Mutations of a nanobody modelled against a HicA family toxin

The target is a type II toxin-antitoxin system HicA family toxin.

Target sequence: MSKLPSLPYQRIIRALQKAGWVVVRQRGSHIRLQKRVQGELLKITVPAHHPVKRSTLAHILKQARVDLEEFLSLV

Starting nanobody, numbered sequentially along the chain: QVQLVESGGGLVQAGGSLRLSCAASGYTKHIEQNGWFRQAPGKEREGVAAMGLIGGNTLYADSVKGRFTISRDKGKNTVYLQMDSLKPEDTATYYCAALVLLPNGKFSWQWGQGTQVTVSS

A model of the two together, with the target as the first chain:
């Protein structure tokens, strides 16, 4: 069973980009990404932290519909 | 730094087509995304189309889906926006954008000066 990592935001953004997410804007410490999945436009926000809290990463992955094992394969 | 130069804007009748071009020069190897944005008078700038170069996905605003197509000629460092079935509400200044991830970890958006598209009824 995989554990949630403690990662800087750049690693999280890169993994999400590999999963097909695009950055649409950054306002201060908030980076908005979007992806269209089966006609639905999904939207997530990644805080520009070093590192991003594990609980925040869990929330991001749930919103992105990316399971942890898939995410870890992209890091 | 990246320099972006748009071309192809103009006046067109509703139902017509235009093809916008965006030539990129300078520090182009680290562009991670290309995109097109537009801004009509009195409105906020909105994203129209994006192309993620890392994951290979495209993304379109709902208002242009099925009518606009973003594409890229890697050999010429040129990004295009093909605009078909144009409507008066597509009238705006269109901006080419490139997203670069800098070594310090910050994203840097690079913008063109914009090209006017006017769609008459």
């Amino acid at each position: 069973m995989s554990k949630l990592p403690s990662l800087p935001y750049q690693r999280i953004i890169r993994a999400l980009q590999k999963a097909g997410w695009v950055v649409v804007r950054q306002r201060g410490s908030h980076i908005r990404l979007q992806k269209r999945v089966q006609g639905e436009l999904l939207k997530i926000t990644v805080p520009a932290h070093h590192p991003v809290k594990r609980s925040t990463l869990a929330h991001i992955l749930k919103q992105a519909r990316v399971d942890l094992e898939e995410f870890l394969s992209l890091v | 730094q990246v320099q972006l130069v748009e071309s192809g804007g103009g006046l067109v009748q509703a139902g017509g087509s235009l093809r916008l071009s965006c030539a990129a020069s300078g520090y182009t190897k680290h562009i991670e995304q290309n995109g097109w944005f537009r801004q009509a008078p009195g409105k906020e700038r909105e994203g129209v189309a994006a192309m993620g170069l890392i994951g290979g996905n495209t993304l379109y605003a709902d208002s242009v889906k099925g009518r606009f197509t973003i594409s890229r000629d890697k050999g010429k460092n040129t990004v295009y926006l093909q605009m078909d079935s144009l409507k008066p509400e597509d009238t705006a200044t269109y901006y080419c954008a490139a997203l670069v991830l800098l070594p310090n970890g910050k994203f840097s958006w690079q913008w063109g000066q914009g090209t006017q598209v006017t769609v008459s009824s």

All structures and effects on binding described here are computer predictions, not measurements.

Round 1 changes the binder's Leu101, in CDR3, to Val, and the variant is expected to bind about as well as the starting design. Leucine only grazes the target's Arg14, and valine has no consistent contact, so little appears to be lost. The starting design remains the incumbent.

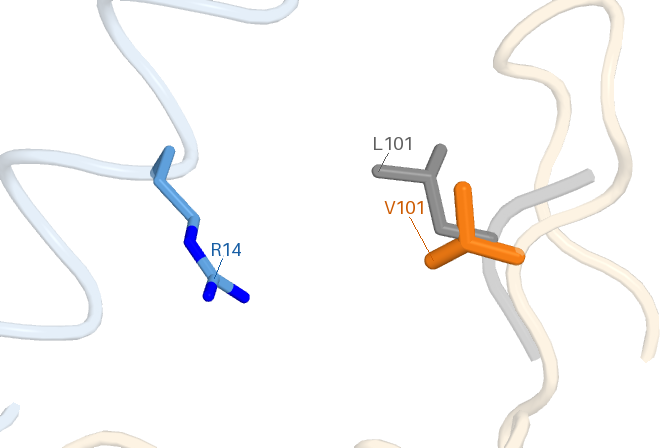
Leu101 to Val near the target's Arg14, with the old side chain in gray, the new one in orange and the target in blue. Each close-up shows one of several predicted models, with close polar atoms joined by dashes; the discussion ignores those that don't recur across predictions.

In round 2, Leu59 to Phe in CDR2 is expected to give a weaker binder. Leucine rests against the target's strand residues Val22, Gln34 and Leu41. The variant cannot be placed with confidence, but a rigid ring may be too bulky for this partly hydrophobic patch.

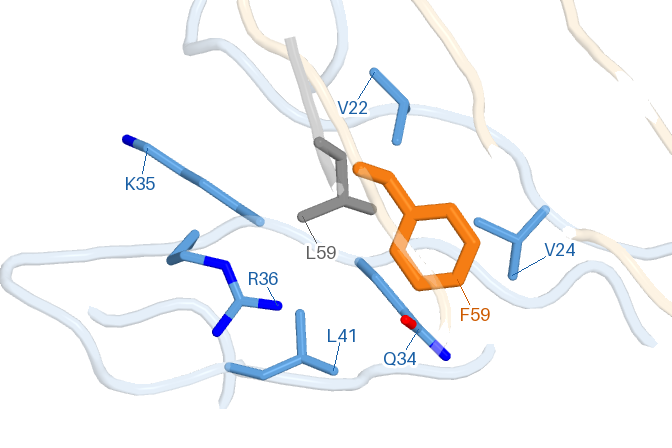
Leu59 to Phe, with target residues including Val22, Gln34 and Leu41.

Round 3 tries Leu99 to Gly in CDR3, which is expected to be a much weaker binder. Leucine covers the target's Val23, and removing the side chain presumably forfeits that hydrophobic contact. No reliable complex is obtained.

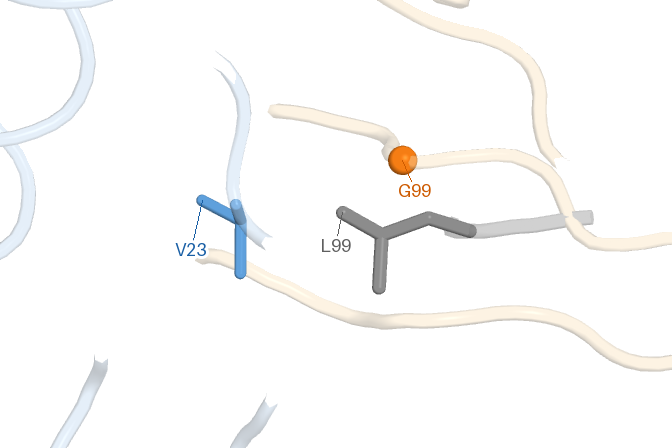
Leu99 to Gly beside the target's Val23.

Leu59 to Thr, in round 4, is also expected to be a much weaker binder, and its placement is uncertain. Threonine is shorter and more polar, and probably cannot fill the space by the target's Val22, Gln34 and Leu41. Together with round 2, this suggests that the site needs both leucine's size and its nonpolar character.

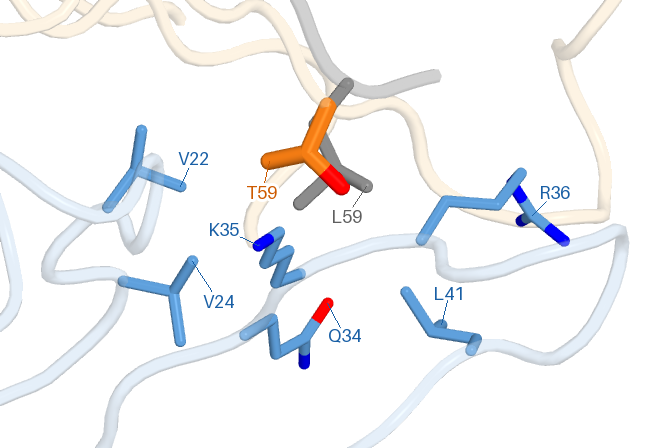
Leu59 to Thr, shown with the target's Val22, Gln34, Leu41 and their neighbors.

Round 5 changes Leu99 to Ala, and a much weaker binder is again expected. The modelled arrangement is unreliable, but a methyl group seems too small to replace leucine against the target's Val23.

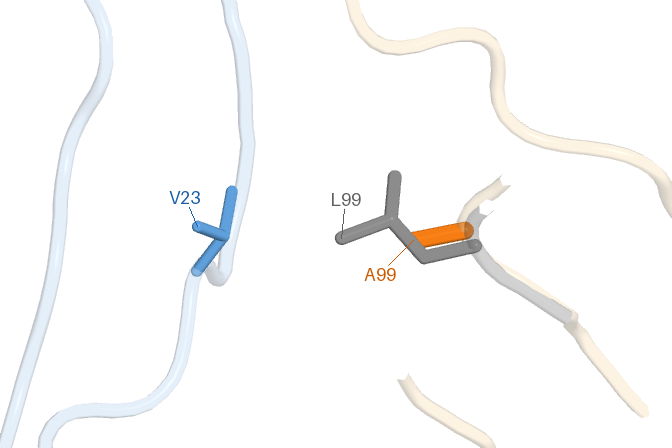
Leu99 to Ala beside the target's Val23.

With Leu99 to Trp, round 6 yields what is expected to be a stronger binder. Tryptophan keeps the contact with the target's Val23 and extends to Ile31. Elsewhere, the binder's Glu32 settles against Arg14 while losing its hydrogen bond to Gln17, and the binder's Phe107 meets Gln10. The trend from glycine and alanine through leucine to tryptophan suggests that this site rewards a large hydrophobic surface. The variant becomes the incumbent.

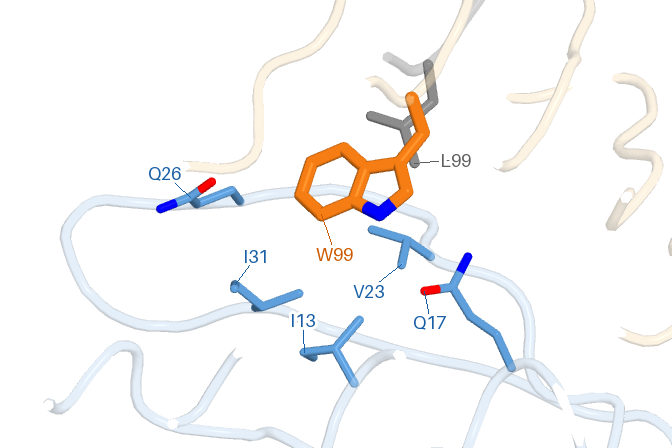
Leu99 to Trp, with target residues including Val23, Gln26 and Ile31.

Round 7 makes the CDR3 mutation Lys106 to Ile, with no appreciable change in predicted binding. Both side chains only skim the target's Tyr9 and Gln10, so neither charge nor hydrophobicity seems to matter much here. Lys106 is retained.

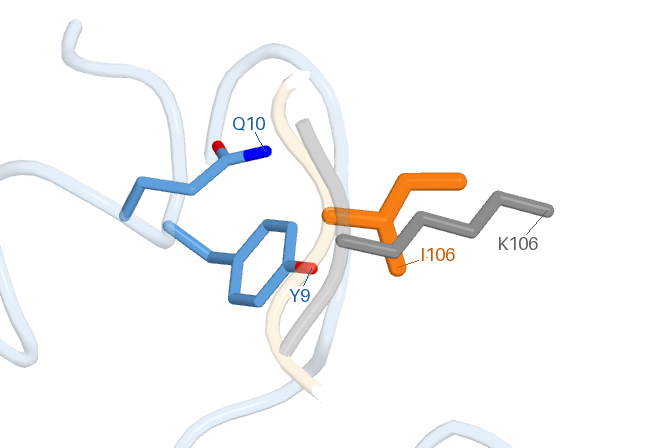
Lys106 to Ile near the target's Tyr9 and Gln10.

In round 8, Trp109 to Phe in CDR3 is expected to produce a much stronger binder. In the incumbent, tryptophan contacts only the target's Val23, whereas phenylalanine lies along Val23, Val24 and Arg25. The binder's Trp99 also gains contact with Gln26, and its Leu59 with Leu41. The smaller ring probably fits this strand better and lets the surrounding interface close up. The new incumbent carries Trp99 and Phe109.

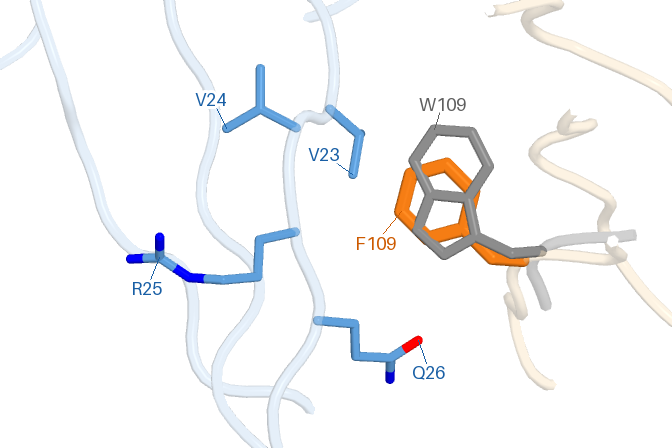
Trp109 to Phe, with the target's Val23, Val24, Arg25 and Gln26.

Round 9 introduces Glu32 to Leu in CDR1, and the result is expected to be a weaker binder. Glutamate both leans on the target's helical Arg14 and forms a salt bridge with it. Leucine keeps the contact but cannot pair with the charge, which is the likely cost. A hydrogen bond from the binder's Phe107 backbone to the target's Tyr9 also disappears.

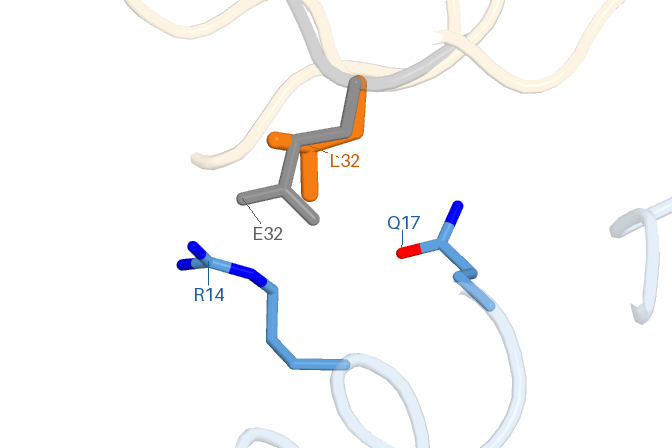
Glu32 to Leu, with the target's Arg14 and Gln17.

Phe107 to Tyr, in CDR3, is expected to make a stronger binder in round 10. Either ring sits against Tyr9, Gln10 and Ile13 of the target's helix, and the backbone hydrogen bond to Tyr9 persists. The binder's Glu32 no longer leans on Arg14, although the salt bridge remains. A hydroxyl may suit this partly polar surface, but no new contact explains the gain. Tyr107 joins Trp99 and Phe109 in the incumbent.

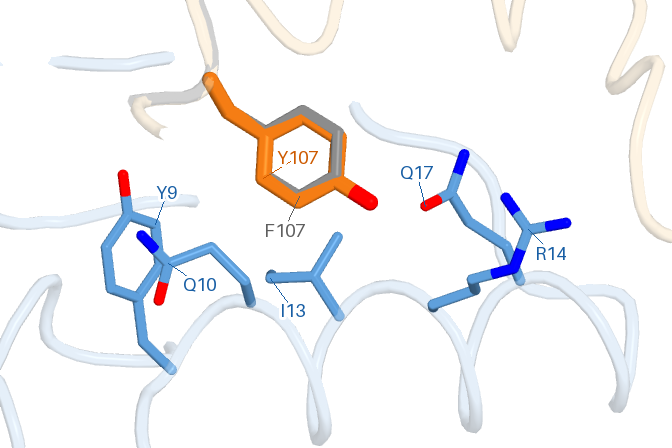
Phe107 to Tyr, with target residues including Tyr9, Gln10 and Ile13.

Round 11 applies Glu32 to Leu to this updated incumbent, and once more a weaker binder is expected. A salt bridge to the target's Arg14 and a hydrogen bond to Gln17 give way to glancing contacts. The binder's Gly55 loses its main-chain hydrogen bond with Gln17, while its Tyr107 gains a hydrogen bond to the Gln10 backbone. The same outcome in two backgrounds supports a role for the negative charge.

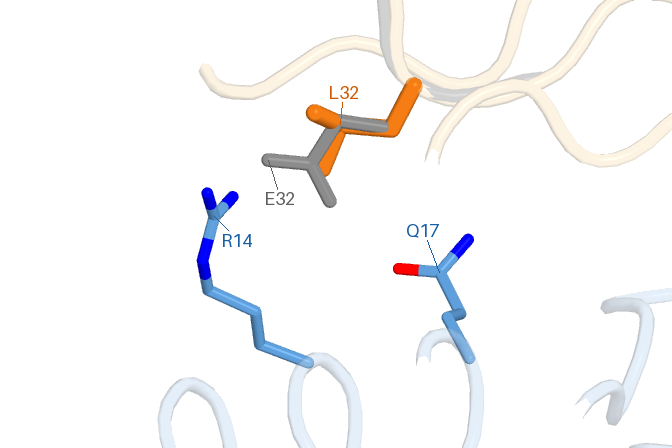
Glu32 to Leu in the Tyr107 background, with the target's Arg14 and Gln17.

In round 12, Phe109 to Gly is expected to be a much weaker binder. The ring that covers the target's Val23, Val24 and Arg25 is gone, and no dependable complex emerges. Shrinking this residue therefore seems to help only while enough side chain remains to cover the strand.

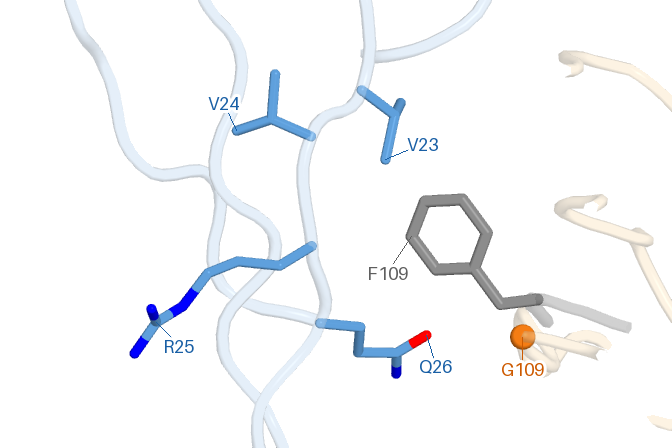
Phe109 to Gly, with the target's Val23 through Gln26.

Round 13 changes Gln33 to Leu in CDR1, for what is expected to be a much weaker binder. Glutamine lies against the target's Val22 and Val23 and hydrogen-bonds to the Val23 backbone. Leucine has no polar group for that bond and holds no lasting contact. The binder's Phe37, Ala50 and Gly55 also lose their interactions with Val24, Val22 and Gln17, respectively. Despite its hydrophobic neighbors, Gln33 appears to position the binder through a polar bond.

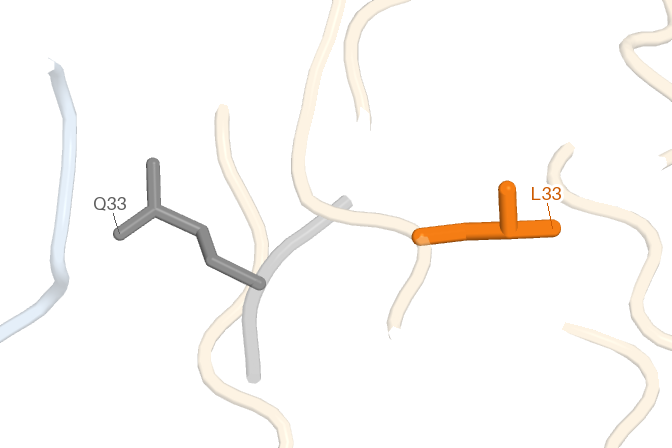
Gln33 to Leu, with the old binder superimposed on the new pose and no target residue close enough to be drawn.

Asn57 to Ser, the CDR2 mutation of round 14, is expected to leave binding essentially unchanged. Both residues touch Gly20 in a target loop and hydrogen-bond to its backbone, so either small polar side chain seems sufficient. The incumbent keeps Asn57.

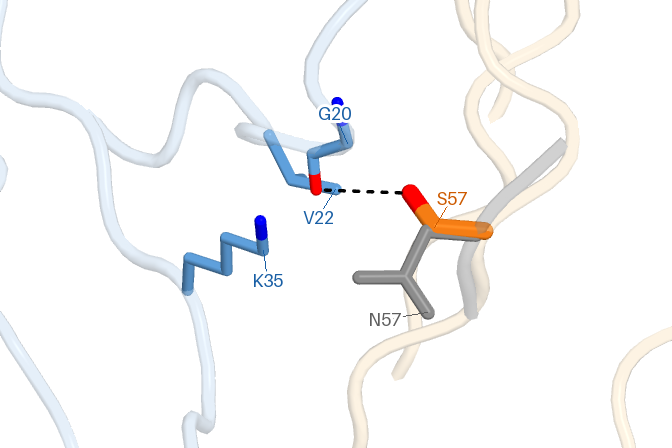
Asn57 to Ser, with the target's Gly20, Val22 and Lys35.

Round 15 tests Leu101 to Gly, and the variant is expected to be a much weaker binder. Leucine merely brushes the target's Gln10 and glycine makes no regular contact, so direct interactions explain little. However, the binder's Tyr107 loses contact with Tyr9 and Ile13, although its Tyr60 gains a backbone hydrogen bond to Arg36. Since valine is tolerated in round 1, a nonpolar side chain here may support the shape of CDR3, which flexible glycine could loosen.

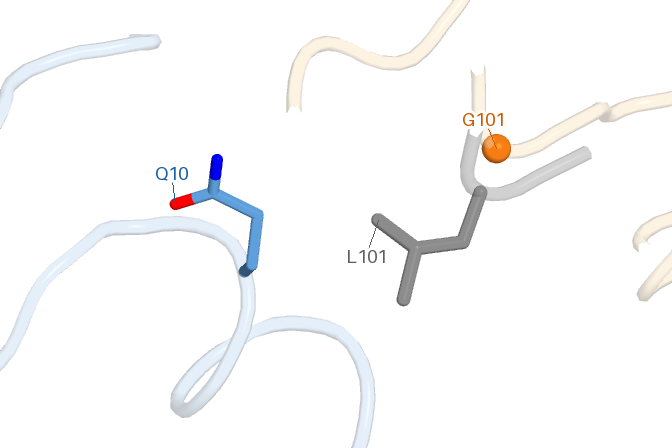
Leu101 to Gly near the target's Gln10.

In round 16, Gly52 to Trp in CDR2 is expected to yield a much weaker binder. Glycine scarcely reaches the target's Val22, while tryptophan presses against Arg14, Gln17 and Lys18 and hydrogen-bonds to Gln17. The binder's Asn57, Tyr60 and Tyr107 also gain hydrogen bonds. Yet its Ile54 loses contact with Gln17 and Lys18, and its Ala50 with Val22. The bulky ring probably displaces an existing fit that its new contacts cannot replace.

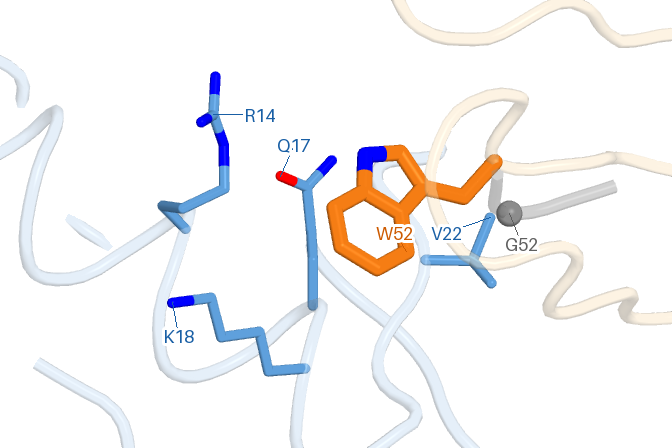
Gly52 to Trp, with the target's Arg14, Gln17, Lys18 and Val22.

The best design overall is the incumbent from round 10, combining Leu99 to Trp, Phe107 to Tyr and Trp109 to Phe. Its interface is modelled with confidence, and it is expected to be a much stronger binder than the starting nanobody.

Final sequence: QVQLVESGGGLVQAGGSLRLSCAASGYTKHIEQNGWFRQAPGKEREGVAAMGLIGGNTLYADSVKGRFTISRDKGKNTVYLQMDSLKPEDTATYYCAAWVLLPNGKYSFQWGQGTQVTVSS

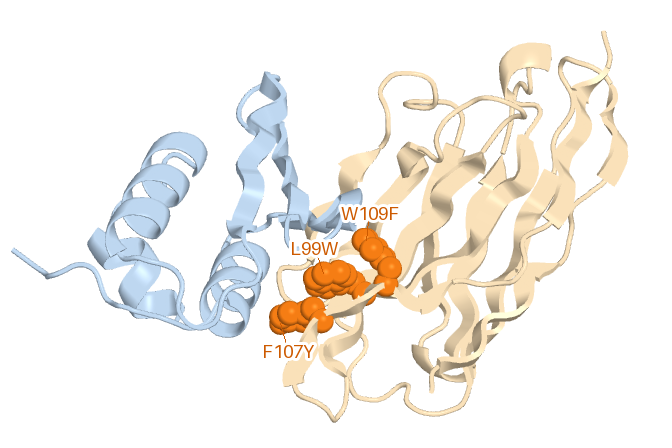
The final complex, with the target in pale blue, the binder in pale orange and the side chains that differ from the start as orange spheres.

For this target, the predictions favor a binder that covers the strand from Val22 to Gln26 and the nearby helix with well-fitted side chains. In CDR3, this means a large aromatic at 99 against the target's Val23, Gln26 and Ile31, phenylalanine rather than tryptophan at 109 along Val23 to Arg25, and tyrosine at 107 against Tyr9, Gln10 and Ile13. In CDR2, leucine at 59 is preferred for the patch around Val22, Gln34 and Leu41. The favored polar anchors are the binder's Glu32, paired with Arg14, and its Gln33, bonded to the Val23 backbone. Binder position 57 accepts asparagine or serine, 101 leucine or valine, and 106 lysine or isoleucine. The predictions argue against very small residues at 99, 101 or 109, phenylalanine or threonine at 59, leucine in place of either polar anchor, and a bulky ring at 52.